Researcher: The target is a glycosyl transferase from Cytobacillus, or possibly one domain of it: MEPLVSVVIPFYNCQYVDQAIESVLQQTYQNIELIVVDDGSTEYVHLVQAYKDKLTYLYQRNKGTAAALNTGIKAAKGKYIAWLSADDLFEHEKIEKQVDFMEDRLVDMSFTNYDIINENNEVLMKNLTINFLSTGHIYETFLYYNPVNGCTVMIKKDVFNEVGYFNPQYKYTQDYDMWLRVVLAKTSIAFINESLTKYRSHSNSTSAKNQPAMKLEIRKLEAIYRKKLRKHLKKLI

The starting minibinder is: RRPSMTRKERKKFLRKKLIMVEYLIQILIDNLFSALSKGKGKKDDKKEAKDLQKAMKMLLKLAEVVYEAMKKA

Modeller: Every structure and binding effect here is a prediction, and none of these binders has been made or tested.

Researcher: In which direction does the binder edit Tyr67→Lys shift affinity for the target?

Modeller: Downward; predicted affinity drops sharply. On the binder's second helix, Tyr67 hydrogen-bonds to the target's Asn131 and lies against Asn131, Phe132 and Leu133. Lysine reaches His137 but gives up the hydrogen bond and Phe132, while other contacts shift along the first helix. A flexible, charged chain is probably a poor substitute for a ring that both covers this loop and bonds to it. The starting design remains the template, our best so far.

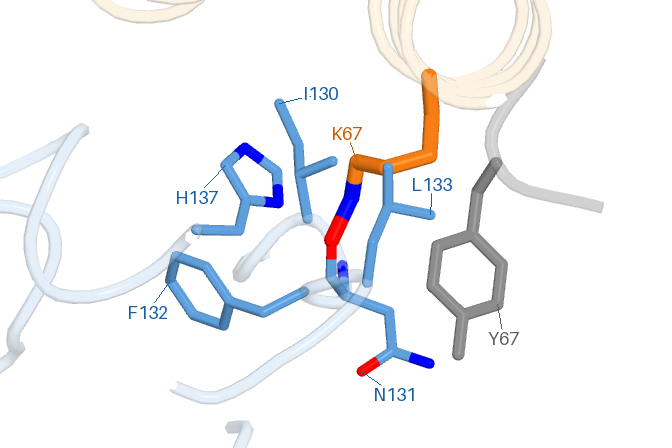
Tyr67→Lys beside target residues Asn131, Phe132, Leu133 and His137, with the old side chain gray, the new one orange and the target's residues blue. Only one of the repeated predictions is pictured each time, with dashes for its possible hydrogen bonds; the text follows the consensus of the predictions, so the two can differ.

Researcher: Does Phe33→Leu improve recognition of the target?

Modeller: No; predicted recognition is about the same. Phe33, on the first helix, rests against the target's Ile116, Tyr199, Arg200 and Ser201. Leucine keeps all but Arg200, and the binder's Ile29 slips off Ile116. This patch of strands seems to accept a sizeable hydrophobic group without requiring a ring. The template keeps Phe33.

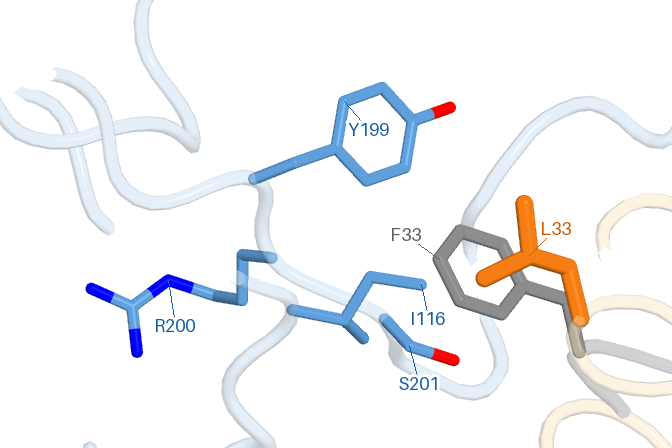
Phe33→Leu with the target's Ile116, Tyr199, Arg200 and Ser201.

Researcher: Is the Met70→Glu variant worse at binding than the template?

Modeller: No, it is predicted to be better. Both side chains touch the target's Leu133 from near the end of the second helix, and the neighboring binder residue Lys71 now touches it too. Glutamate may lay its carbon stem against the leucine while its charge stays in water, though the contacts alone don't establish that. Glu70 enters the template.

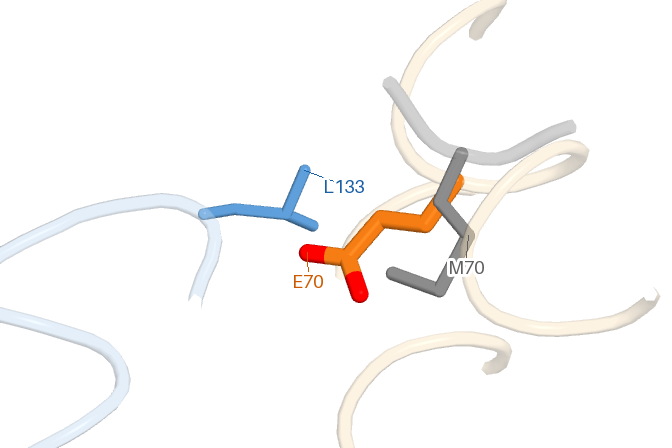
Met70→Glu next to the target's Leu133.

Researcher: What affinity change is expected for Leu18→Glu?

Modeller: A large predicted decrease. Leu18, on the first helix, sits against the target's His137, whereas glutamate only grazes Ile130, Asn131 and His137. The binder's Phe33 also loses Arg200. The likely cost is trading a nonpolar contact for a charge that finds no firm partner, so Leu18 stays.

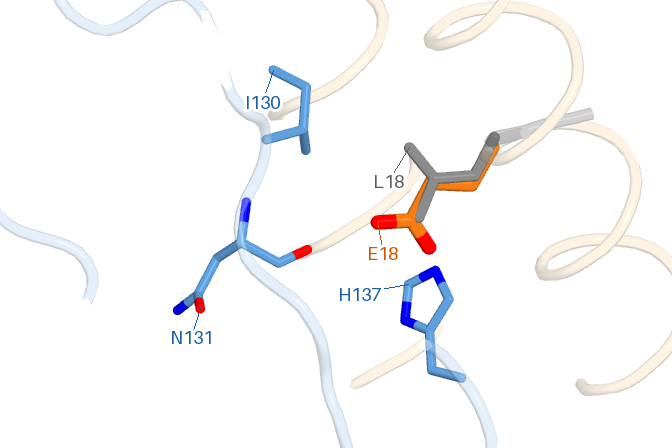
Leu18→Glu near the target's Ile130, Asn131 and His137.

Researcher: Which way does Gln53→Glu move affinity?

Modeller: Downward; affinity likely drops. From the second helix, Gln53 hydrogen-bonds to the backbone of the target's Leu124 and leans on Met125. Glutamate hardly reaches either. The two side chains are nearly the same shape, but only the amide can donate a hydrogen bond to a backbone carbonyl, which could explain the loss. Gln53 is retained.

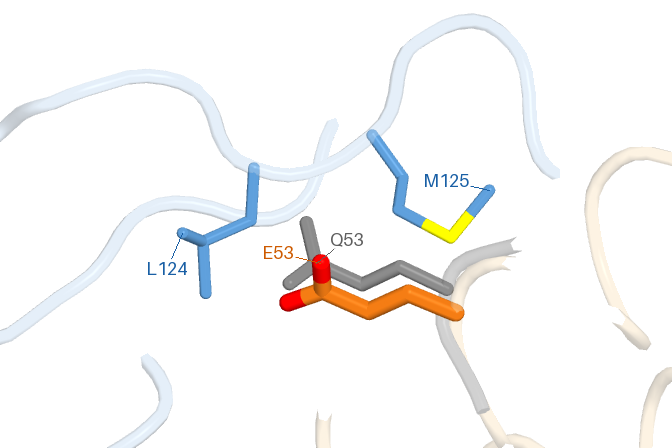
Gln53→Glu alongside the target's Leu124 and Met125.

Researcher: Does Leu36→Phe give better recognition of the target?

Modeller: No, modelled recognition worsens. Leu36, on the first helix, meets the target's Leu124. Phenylalanine keeps that contact and adds Ser201, so the contacts don't explain the decline. The rigid ring may simply fit less comfortably than leucine. The template is unchanged.

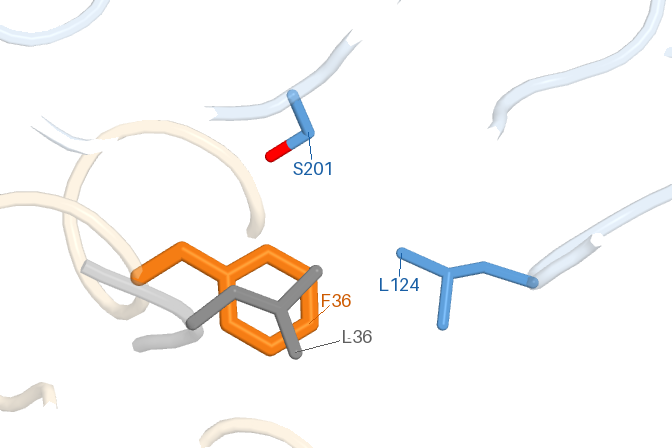
Leu36→Phe with the target's Leu124 and Ser201.

Researcher: Does the Met56→Phe variant bind less well than the template?

Modeller: Yes, it is predicted to be far worse. Met56, on the second helix, lies against the target's Met125. Phenylalanine touches both Met125 and Leu128, and around Met125 the binder's Leu32 moves into contact while Lys57 drops away. That reshuffling suggests the ring crowds a space to which flexible methionine can adapt. Met56 stays.

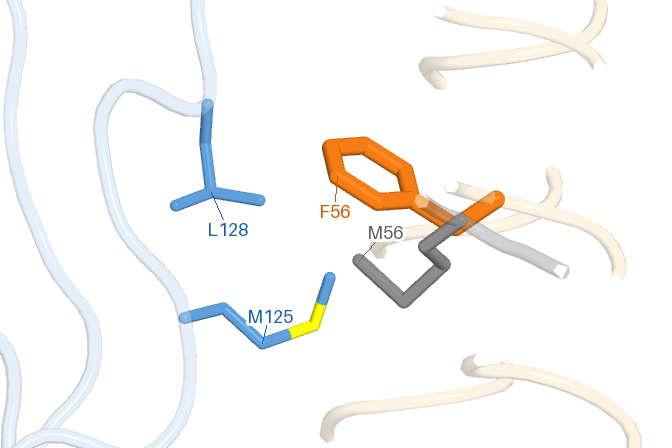
Met56→Phe beside the target's Met125 and Leu128.

Researcher: What should we expect of affinity with Glu70→Phe?

Modeller: A predicted decrease. Phenylalanine touches the target's Leu133 just as glutamate does, but the binder's Lys71 loses Leu133 and Phe33 loses Arg200. With both methionine and phenylalanine behind glutamate, this position appears to gain nothing from a hydrophobic side chain, despite facing a leucine. Glu70 is kept.

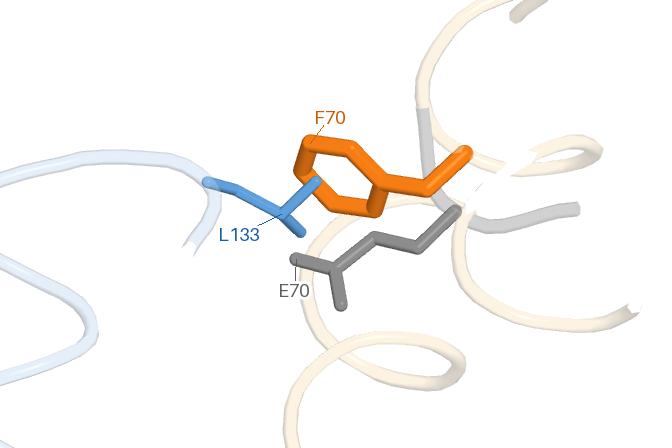
Glu70→Phe next to the target's Leu133.

Researcher: In which direction does Lys40→Val shift affinity?

Modeller: Downward, according to the prediction. Lys40, on the first helix, forms a salt bridge with Glu119 in a target loop. Short, uncharged valine only brushes Glu119 and Ser203, and the binder's Phe33 and Lys71 lose Arg200 and Leu133, respectively. The missing charge pair is the simplest explanation. The template keeps Lys40.

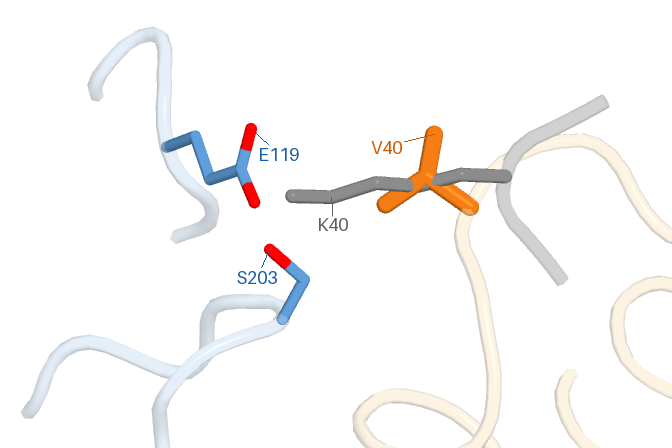
Lys40→Val near the target's Glu119 and Ser203.

Researcher: Is the target better recognized with Ile29→Trp?

Modeller: No, predicted recognition worsens greatly. Ile29, on the first helix, rests on the target's Leu128. Tryptophan keeps that contact, reaches Tyr199 and hydrogen-bonds to Tyr114. However, the binder's Phe33 comes off Ile116 and meets Ser205, among other shifts. The bulky indole probably makes its new contacts at the expense of the fit around it. Ile29 remains.

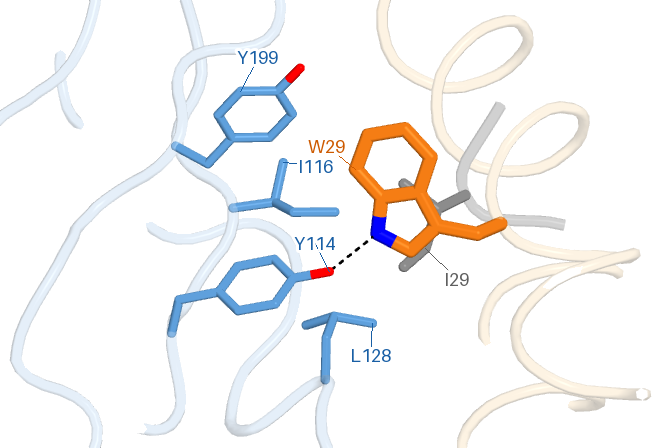
Ile29→Trp among the target's Tyr114, Ile116, Leu128 and Tyr199.

Researcher: Is the Glu70→Asp variant a weaker binder than the template?

Modeller: Yes, it is predicted to be weaker. Aspartate still touches the target's Leu133, which the binder's Lys71 leaves and Leu18 joins, and Phe33 loses Arg200. Negative charge alone is evidently not enough. Glutamate's longer stem may hold the charge farther from the leucine, and it generally suits a helix better than aspartate. Glu70 stays.

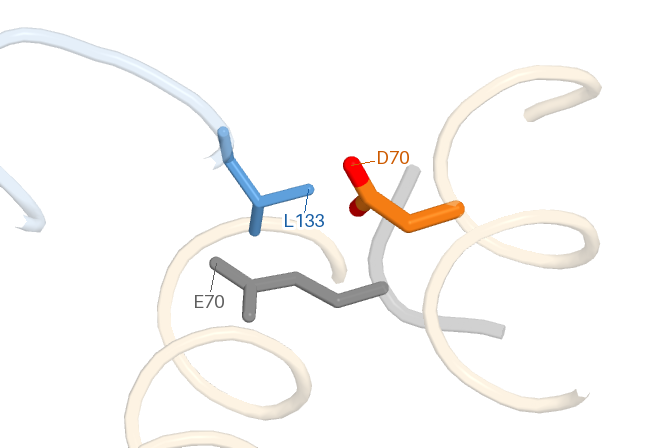
Glu70→Asp next to the target's Leu133.

Researcher: How is affinity expected to change with Leu60→Met?

Modeller: No predicted change to speak of. Leu60, on the second helix, touches the target's Leu128 and Ile130, while methionine holds only Ile130. A nonpolar chain of similar size seems to serve about equally well along this loop. With no clear gain, the template keeps Leu60.

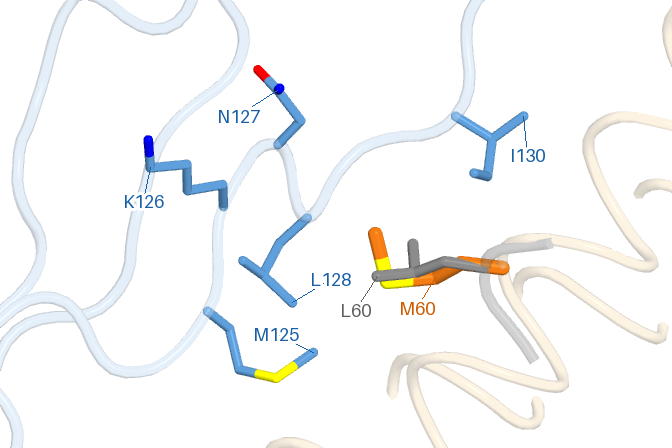
Leu60→Met beside the target's stretch from Met125 to Leu128, and Ile130.

Researcher: Which way does Glu22→Gln take affinity?

Modeller: Upward; affinity likely rises. Glu22, on the first helix, lies against the target's Ile130 and Tyr145 and hydrogen-bonds to the tyrosine. Glutamine keeps both contacts without that bond. Nearby, the binder's Ile19 gains Thr141 and a backbone hydrogen bond to Tyr145, and Leu18 reaches Leu133, although Phe33 loses Arg200. A neutral amide is plausibly cheaper than a charge to tuck between these largely nonpolar residues, letting the helix settle. Gln22 joins Glu70 in the template.

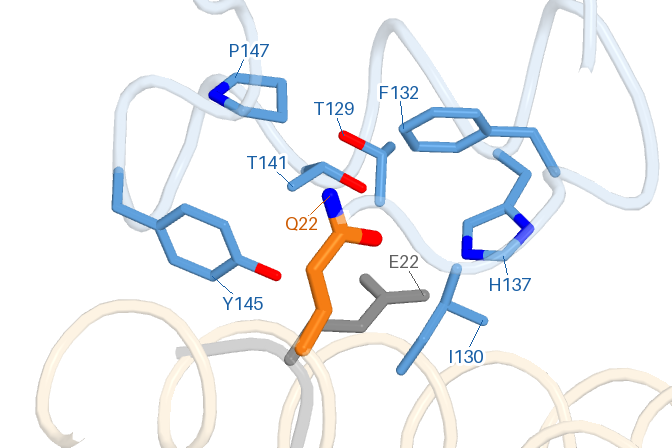
Glu22→Gln with target residues including Ile130, His137, Thr141 and Tyr145.

Researcher: Does Lys57→Gln improve recognition?

Modeller: No; modelled recognition is essentially unaffected. Lysine and glutamine both lean on the target's Met125 from the second helix, and the binder's Phe33 regains Arg200. The contact probably comes from the side chain's carbon stem, with the positive charge contributing little. Lys57 is retained.

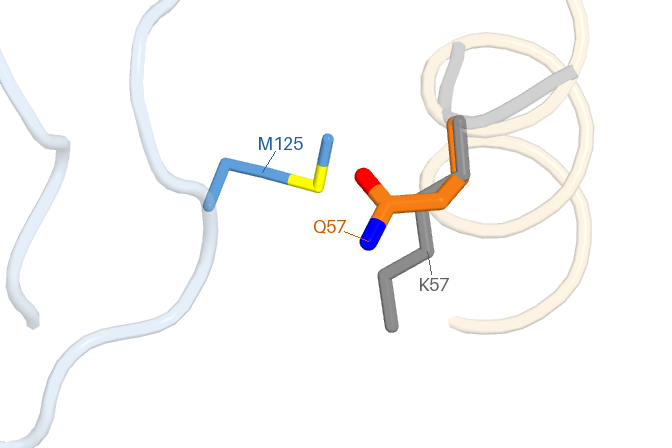
Lys57→Gln against the target's Met125.

Researcher: Is the Lys40→Tyr variant worse at binding than the template?

Modeller: Yes, it is predicted to be worse. The salt bridge to the target's Glu119 disappears, and tyrosine finds no lasting partner on the target. The binder's Tyr23 also loses its backbone hydrogen bond to Tyr145. Since small valine and large tyrosine both fall short, lysine's charge and reach are probably what count. Lys40 stays.

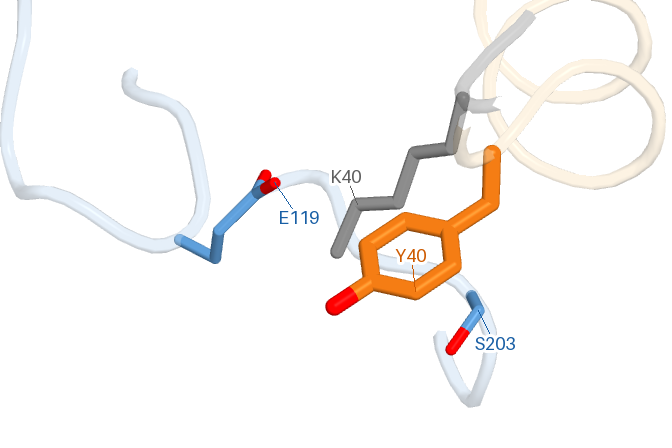
Lys40→Tyr near the target's Glu119 and Ser203.

Researcher: Which design is best overall?

Modeller: The one carrying Glu22→Gln/Met70→Glu. It is predicted to bind better than the starting design, and its interface is modelled with confidence. Its sequence is: RRPSMTRKERKKFLRKKLIMVQYLIQILIDNLFSALSKGKGKKDDKKEAKDLQKAMKMLLKLAEVVYEAEKKA

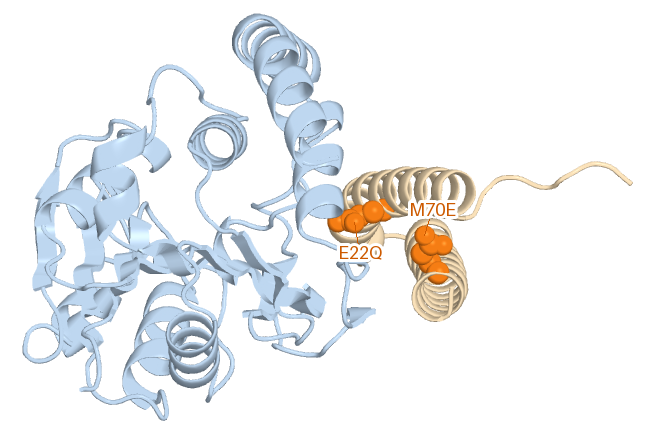
The whole final complex, with the target pale blue, the binder pale orange and the changed side chains, Gln22 and Glu70, as orange spheres.

Researcher: What does this target want from a binder?

Modeller: The predictions favor two helices presenting mostly moderate-sized nonpolar side chains, with a few well-placed polar ones. On the binder's first helix, Leu18 covers the target's Leu133 and His137, and neutral Gln22 suits the space by Ile130 and Tyr145. Ile29 meets Ile116 and Leu128, and position 33 takes phenylalanine or leucine against Ile116 and Tyr199. Lys40 supplies a positive charge for Glu119. The binder's Arg15 and Lys16 pair with the target's Glu140, and Ile19, Tyr23 and Gln26 gather around Tyr145, though no step edits those positions.

On the second helix, the predictions favor the amide of Gln53 for the target's Leu124 backbone, flexible Met56 against Met125, and Tyr67 for its ring and its hydrogen bond to Asn131. Beside the target's Leu133, Glu70 does better than methionine, phenylalanine or aspartate. There is some freedom at binder position 57, which accepts lysine or glutamine, and at 60, which accepts leucine or methionine.

They disfavor glutamate at binder positions 18, 22 and 53, lysine at 67, and giving up the charge at 40. They also disfavor bulky aromatic rings at 29, 36 and 56, each of which reaches more of the target yet lowers predicted affinity.